Designing a nanobody against YukD

The target is the type VII secretion system (Wss) protein YukD from Lewinellaceae, or possibly one domain of it.

Target sequence: MSDFLNIVVRVMPGGEQLDVELPRFSTGQEILEGLLSENVAPRQTQQGEPLFYELISKTGNVRIEDHKTLHDLGIHDGETILLVPDLVAGSRIDR

Starting nanobody, numbered sequentially along the chain: QVQLVESGGGSVQAGGSLRLSCAASGYTSSIEAMGWFRQAPGKEREGVAALLIKYGIKYYADSVKGRFTVSLDNAKNTVYLQMNSLKPEDTALYYCAAGRNTDGFYSDPSYVDYWGQGTQVTVSA

Backbone model:
Amino acid sequence: MSDFLNIVVRVMPGGEQLDVELPRFSTGQEILEGLLSENVAPRQTQQGEPLFYELISKTGNVRIEDHKTLHDLGIHDGETILLVPDLVAGSRIDR
Amino acid sequence: QVQLVESGGGSVQAGGSLRLSCAASGYTSSIEAMGWFRQAPGKEREGVAALLIKYGIKYYADSVKGRFTVSLDNAKNTVYLQMNSLKPEDTALYYCAAGRNTDGFYSDPSYVDYWGQGTQVTVSA
């Protein structure tokens, strides 16, 4: 079992795709922080309001929770993960 | 204060393989990202592969997905680029790159803090 998974990240809503290897045992929070560090998606609206994101497994239609790893969630090699803005969460709590 | 030395470049026939190495020396504890960029004549320098050491995430250019693999040997402060199934379009000067943080490292070369001198890769048809 490889320590890395080949993943296509699709940045929503535009649909741009990123070819990455993600660590199998990294948490959703760590993956999200690393992806956003590369400026692949805006982190603020034009008015300066924060934008937050969540990761969603396309195959399972399930949120990749902050404290769960890709291994915990059974994410397989070659899967597509969506990076989706979560405007409902705003600056307070992501779910 | 960080020096990057590439090796492993050369000439190979299409379909062949090469492995590039980049040894970092100096104040290497400050490095949080390492990777590879390339520049063909008349073209802009483009990202090929990068490893965000803090996060363990590896990024790849669309054109090299499935053919190239980036890896890091922490003990030697050396990043590798394994290049398989090489095509003539891969011919370029390959540069090792390192950053003191991960912000924008792969997506924006202006965030690269240290560059190597480059090593030539030539792939003949």
């Amino acid at each position: 079992m490889s320590d890395f998974l080949n993943i296509v990240v699709r940045v929503m809503p535009g649909g741009e795709q990123l070819d990455v290897e993600l660590p199998r045992f990294s948490t959703g929070q760590e993956i999200l922080e690393g992806l956003l560090s590369e400026n692949v998606a805006p982190r603020q609206t034009q008015q300066g309001e924060p934008l937050f994101y969540e990761l969603i497994s396309k195959t399972g239609n399930v949120r990749i929770e902050d404290h769960k790893t890709l291994h915990d969630l059974g994410i397989h090699d070659g899967e597509t993960i969506l990076l989706v803005p979560d405007l409902v969460a705003g600056s307070r709590i992501d779910r | 204060q960080v020096q990057l030395v590439e090796s492993g470049g050369g000439s190979v026939q299409a379909g062949g393989s090469l492995r590039l190495s980049c040894a970092a020396s100096g104040y290497t504890s400050s490095i949080e990202a390492m990777g590879w960029f390339r520049q063909a004549p008349g073209k802009e320098r483009e990202g090929v592969a990068a490893l965000l050491i803090k996060y363990g995430i590896k990024y790849y250019a669309d054109s090299v997905k499935g053919r190239f693999t980036v890896s890091l040997d922490n003990a030697k402060n050396t990043v590798y680029l394994q290049m398989n199934s090489l095509k003539p379009e891969d011919t370029a000067l390959y540069y090792c790159a390192a950053g003191r943080n991960t912000d924008g490292f792969y997506s924006d070369p202006s965030y690269v803090d240290y560059w190597g001198q480059g090593t030539q890769v030539t792939v003949s048809a």

All structures and outcomes here come from a structural model, so they are plausible predictions that no measurement has confirmed.

1. Problem: The first variant combines I31L in the binder's CDR1 with G104N in CDR3. Ile31 has no steady contact, and Gly104 only grazes target Ser37, Glu38 and Asn39. How does it compare with the start? Solution: Predicted affinity is about the same, and the start remains the running best. Leu31 also finds no partner. Asn104 forms a backbone hydrogen bond with Ser37, perhaps offset by binder Leu52 losing contact with Glu38.

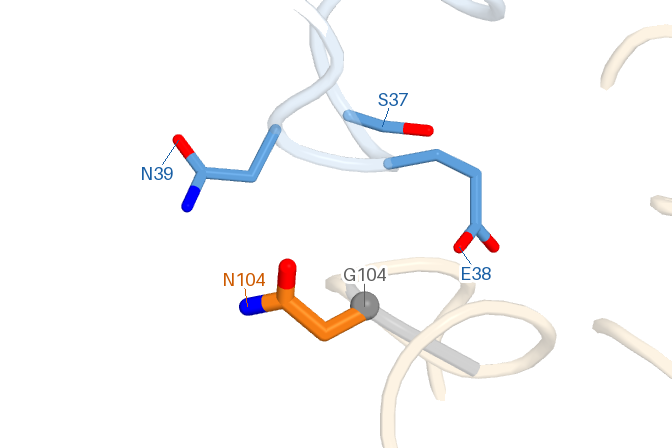
G104N beside target Ser37, Glu38 and Asn39, with the old side chain gray, the new one orange and target residues blue. Only one of the repeated predictions is pictured each time, with dashes for its possible hydrogen bonds; the description keeps to bonds found in a majority of the models.

2. Problem: In CDR3, Tyr106 rests against target Glu38 and hydrogen-bonds to it through the backbone. What does Y106R do? Solution: Predicted affinity increases, making this the running best. Arg106 keeps both contacts and adds salt bridges to target Glu16 and Glu38. Its long, positive side chain probably suits this acidic patch.

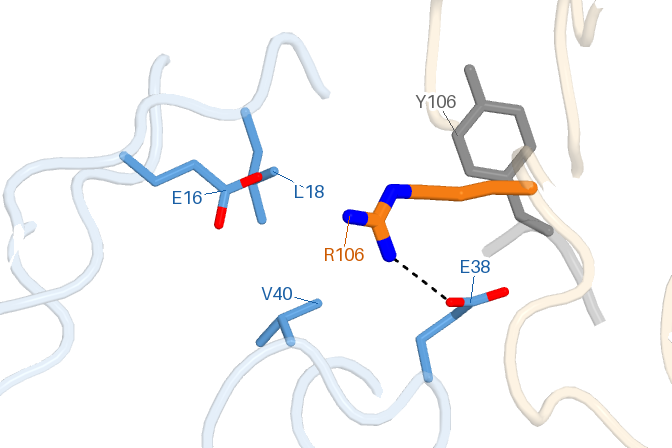
Y106R with target Glu16, Leu18, Glu38 and Val40.

3. Problem: In CDR2, Leu52 lies against target Glu38, and Tyr55 against Glu33 and Gly34 of the same helix. What follows from L52R with Y55V? Solution: Computed binding goes down sharply. Arg52 hydrogen-bonds to target Gly34 and Ser37, and the Val55 backbone to Ser26. However, binder Gly104 and Phe105 lose backbone bonds to Glu38, and Arg106 loses Glu16. The new polar contacts apparently cannot repay the lost packing and the disturbance to CDR3.

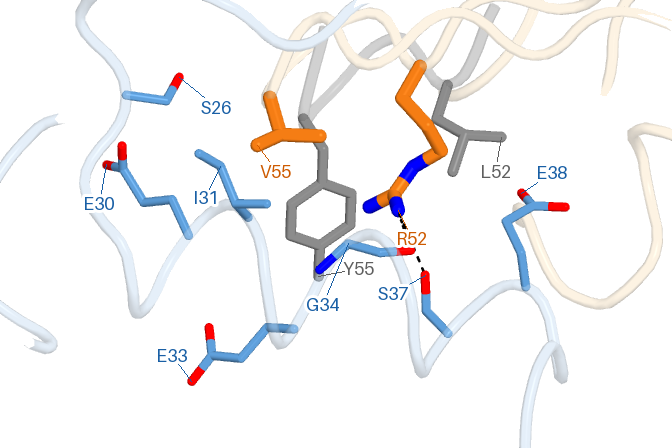
L52R and Y55V with target Ser26, Glu30, Ile31, Glu33, Gly34, Ser37 and Glu38.

4. Problem: Ile57 in CDR2 nestles against target Leu22, Gly34 and Leu35. Does I57V, which removes one carbon, matter? Solution: Predicted affinity is much lower. Val57 retains only Leu22, and the bridge from binder Arg106 to Glu16 disappears. Valine seems too short to fill the hydrophobic space between the target's strand and helix.

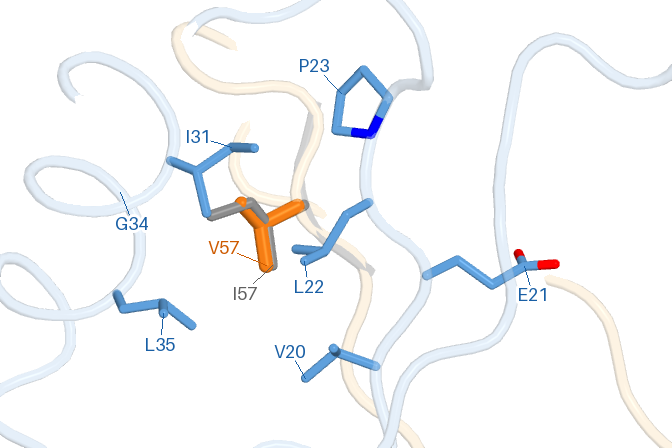
I57V among target Val20, Glu21, Leu22, Pro23, Ile31, Gly34 and Leu35.

5. Problem: Lys58 in CDR2 touches target Phe4 and holds Glu21 through packing, a backbone hydrogen bond and a salt bridge. Asp103 in CDR3 hydrogen-bonds to target Asn39. How do K58R and D103K fare together? Solution: The pair is predicted to improve binding and joins Y106R in the running best. Arg58 keeps the lysine's contacts, Lys103 leans on Asn39, and binder Thr102 gains packing on Ser37. Extra positive charge may favor this acidic target, but neither replacement can be credited alone.

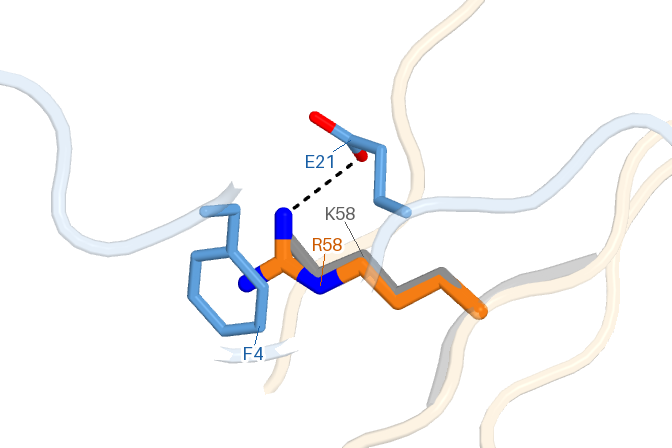
K58R with target Phe4 and Glu21.

6. Problem: Lys103 leans on target Asn39, while Arg106 bridges Glu16 and Glu38. What is the effect of K103P with R106N? Solution: Predicted affinity decreases. Pro103 just brushes Glu38, and Asn106 has no lasting contact. Losing the salt bridges is a likely cause, though proline may also constrain the loop.

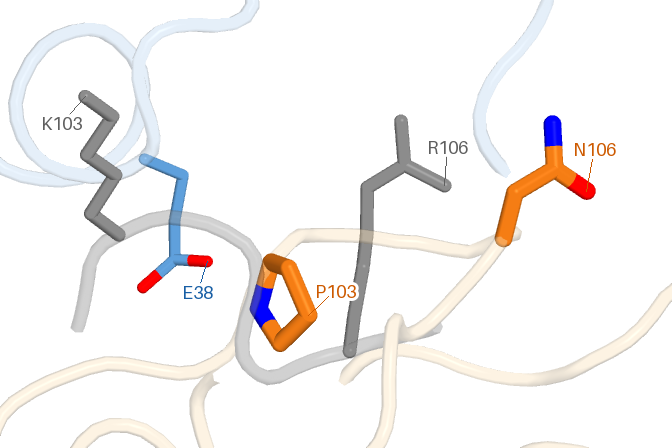
K103P and R106N near target Glu38, with the old binder laid onto the new pose.

7. Problem: Tyr55 covers target Glu33 and Gly34, and Thr102 in CDR3 packs against and hydrogen-bonds to Ser37. What happens with Y55K and T102L? Solution: They are predicted to impair binding severely. Lys55 gains a salt bridge to Glu33 and still touches Gly34, but Leu102 trades Ser37 for Glu38. Binder Tyr59 also leaves target Val20 and Leu35. The lost hydrogen bonds and hydrophobic packing probably outweigh the new charge pair.

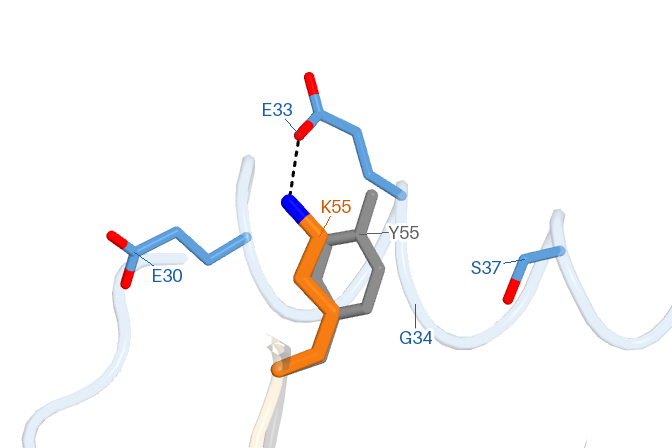
Y55K with target Glu30, Glu33, Gly34 and Ser37.

8. Problem: Gly56 in CDR2 makes only glancing contact with target Phe4, Glu21 and Pro23. What does G56I change? Solution: Predicted affinity decreases steeply. Ile56 packs against Phe4 and Pro23, while binder Tyr59 loses target Val40. The contacts hardly explain so large a drop, but the loop may need a backbone shape that glycine adopts easily.

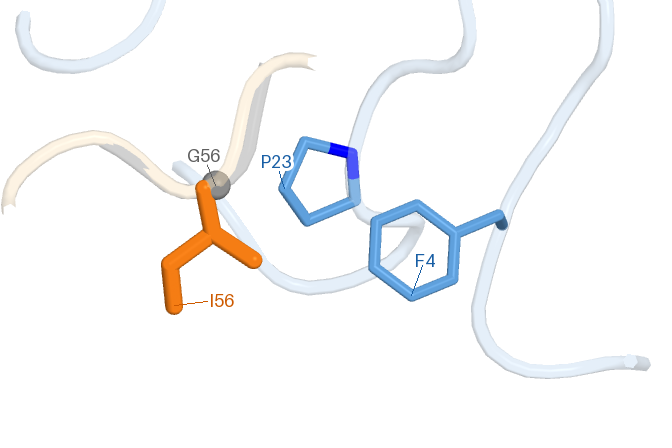
G56I with target Phe4 and Pro23.

9. Problem: Tyr55 lies over target Glu33 and Gly34. How does Y55P compare? Solution: Computed binding goes down. Pro55 touches Glu30 instead. Binder Leu52 shifts from Glu38 to Gly34, Ile57 gains target Ile31, and Thr102 stops packing on Ser37. The broad tyrosine ring likely seats the binder better on the helix.

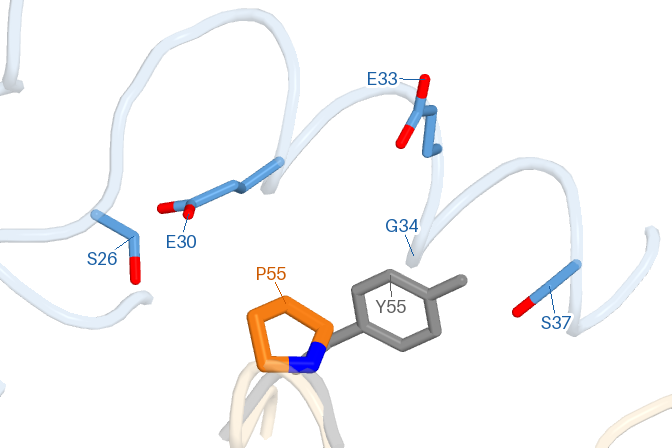
Y55P with target Ser26, Glu30, Glu33, Gly34 and Ser37.

10. Problem: Arg58 engages target Phe4 and Glu21, and Arg106 engages Glu16 and Glu38. What comes of R58K with R106L? Solution: Predicted affinity is far lower. Lys58 reproduces the arginine's contacts, whereas Leu106 keeps only the backbone bond to Glu38. That points toward the lost salt bridges, although position 58 may contribute too.

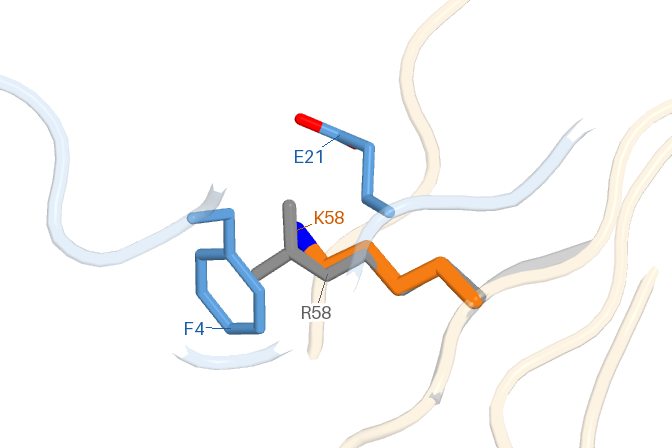
R58K with target Phe4 and Glu21.

11. Problem: Phe105 in CDR3 offers a backbone hydrogen bond to target Glu38, next to the salt bridges of Arg106. What do F105Y and R106A do? Solution: Computed binding goes down a long way. Tyr105 keeps its bond and adds packing on target Leu18 and Val40, but Ala106 scarcely reaches Glu38, and binder Gly104 loses a bond to that glutamate. The added packing seems unable to stand in for the arginine.

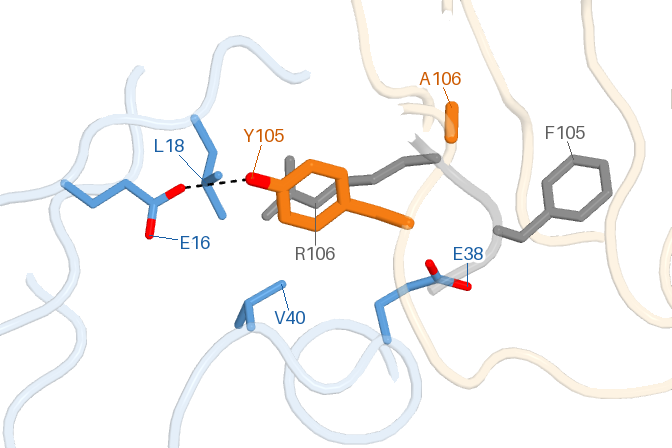
F105Y and R106A with target Glu16, Leu18, Glu38 and Val40.

12. Problem: Gly104 now makes two backbone hydrogen bonds with target Glu38, which Arg106 bridges along with Glu16. How does G104N with R106E perform? Solution: Predicted affinity decreases greatly, and the model cannot place the binder reliably. G104N was tolerated in the first variant, so repulsion between Glu106 and the two target glutamates is the likelier cause.

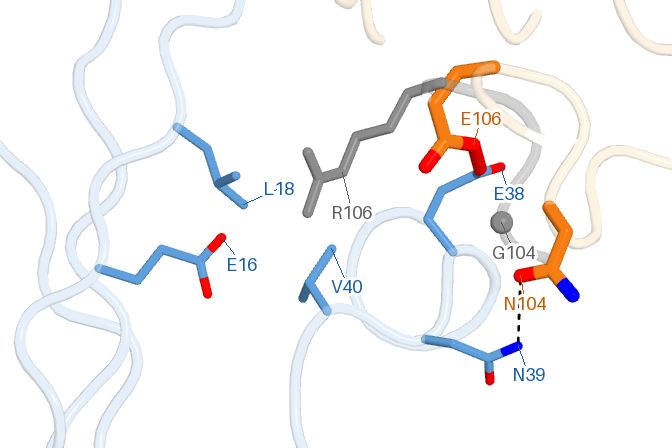
G104N and R106E with target Glu16, Leu18, Glu38, Asn39 and Val40.

13. Problem: Arg106 combines packing and a backbone bond at target Glu38 with its two salt bridges. What is the result of R106I alone? Solution: Predicted affinity is lower. Ile106 preserves the packing and backbone bond but forms no salt bridge, and binder Tyr59 loses Val40. This single replacement supports the inference that charge matters here beyond bulk.

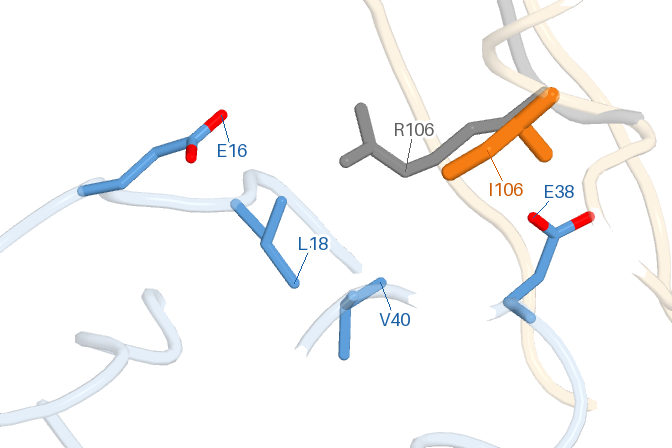
R106I with target Glu16, Leu18, Glu38 and Val40.

14. Problem: Leu52 touches target Glu38, and Arg58 pairs with Glu21 beside Phe4. What follows from L52R with R58D? Solution: The variant is predicted to impair binding heavily, and no dependable pose emerges. Asp58 would put a negative charge beside Glu21, a plausible source of repulsion. L52R may share the blame, since it also appeared in the third variant.

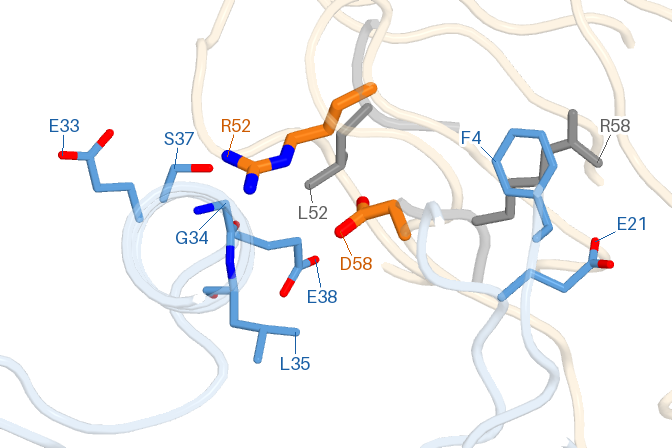
L52R and R58D, laid onto the earlier design's pose, with target Phe4, Glu21, Glu33, Gly34, Leu35, Ser37 and Glu38.

15. Problem: With Leu52 still against target Glu38 and Arg58 against Phe4 and Glu21, what do L52F and R58K do? Solution: Predicted affinity decreases. Both new residues keep the old contacts, and only the packing of binder Thr102 on Ser37 is lost. The contacts do not show which replacement is responsible.

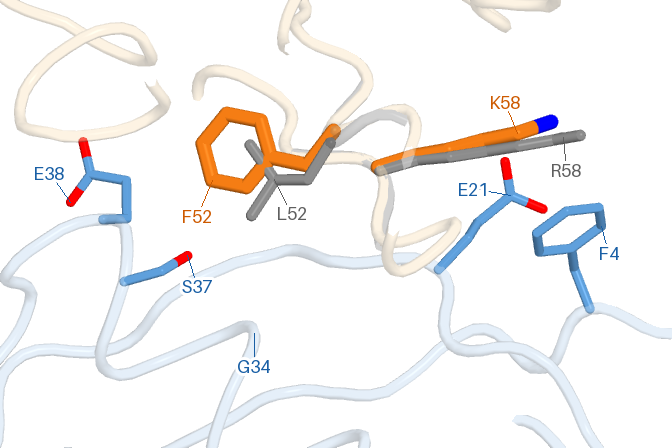
L52F and R58K with target Phe4, Glu21, Gly34, Ser37 and Glu38.

16. Problem: Ile57 sits against target Leu22, Gly34 and Leu35. How does I57T fare? Solution: Computed binding goes down markedly. Thr57 touches Val20 and Leu22 but leaves the helix. Binder Tyr60 loses its backbone bond with Asp19, and Thr102 its bond to the Ser37 backbone. Like valine, threonine is probably too small, and its hydroxyl is ill suited to a hydrophobic site.

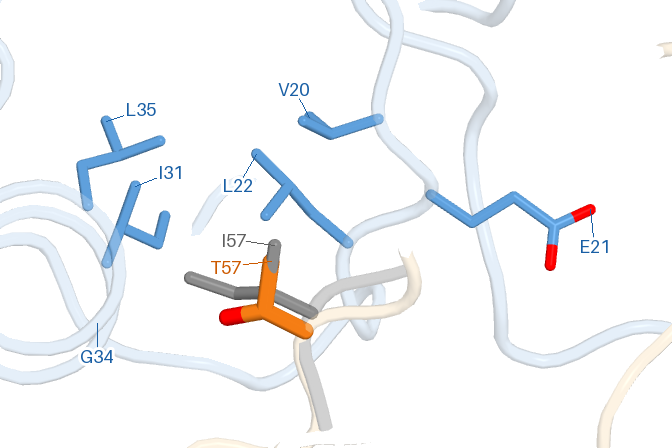
I57T among target Val20, Glu21, Leu22, Ile31, Gly34 and Leu35.

17. Problem: Gly104 holds target Glu38 by two backbone hydrogen bonds. What does G104H do? Solution: Predicted affinity is essentially unchanged, and the running best stays. His104 keeps one of those bonds and both packs against and hydrogen-bonds to Asn39, while binder Leu52 loses Glu38. The gains and losses appear to cancel.

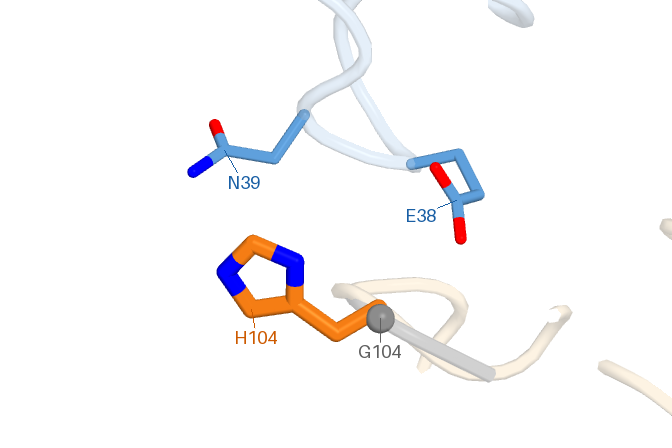
G104H with target Glu38 and Asn39.

The best design overall is the fifth variant, which carries K58R, D103K and Y106R. Its predicted affinity is much higher than that of the start, and its interface is modelled with confidence.

Final sequence: QVQLVESGGGSVQAGGSLRLSCAASGYTSSIEAMGWFRQAPGKEREGVAALLIKYGIRYYADSVKGRFTVSLDNAKNTVYLQMNSLKPEDTALYYCAAGRNTKGFRSDPSYVDYWGQGTQVTVSA

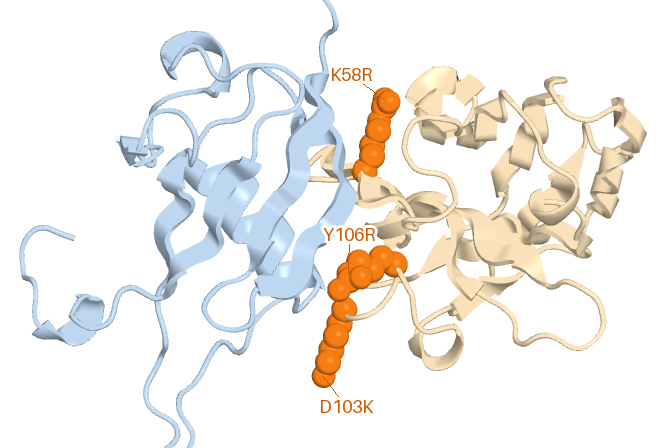
The whole final complex, with the target pale blue, the binder pale orange and the side chains that differ from the start as orange spheres.

The predictions favor a binder that meets this target's acidic residues with positive charge. The clearest case is arginine at binder position 106, bridging target Glu16 and Glu38. Arg58 facing Glu21 and Lys103 beside Asn39 are favored as a pair. Every variant that puts an acidic residue at 58 or 106, or takes the charge from 106, has lower predicted affinity.

Close packing appears just as important. The model prefers the full hydrophobic side chain of Ile57 against target Leu22 and Leu35, the Tyr55 ring over the helix, and glycine at 56. Leu52 and the small, polar Thr102 are worth keeping, though they were replaced only in combinations. Position 104, which contacts the target through its backbone, tolerates some variation.

The remaining support comes from binder positions that were never varied: Tyr59 on target Val20, Leu35, Glu38 and Val40, Tyr60 along the strand at Asp19 and Glu21, and Lys65 bridging Asp19. The predictions argue against shrinking residue 57, enlarging residue 56, or gaining a new contact at the expense of this packing or of CDR3's hold on Glu38.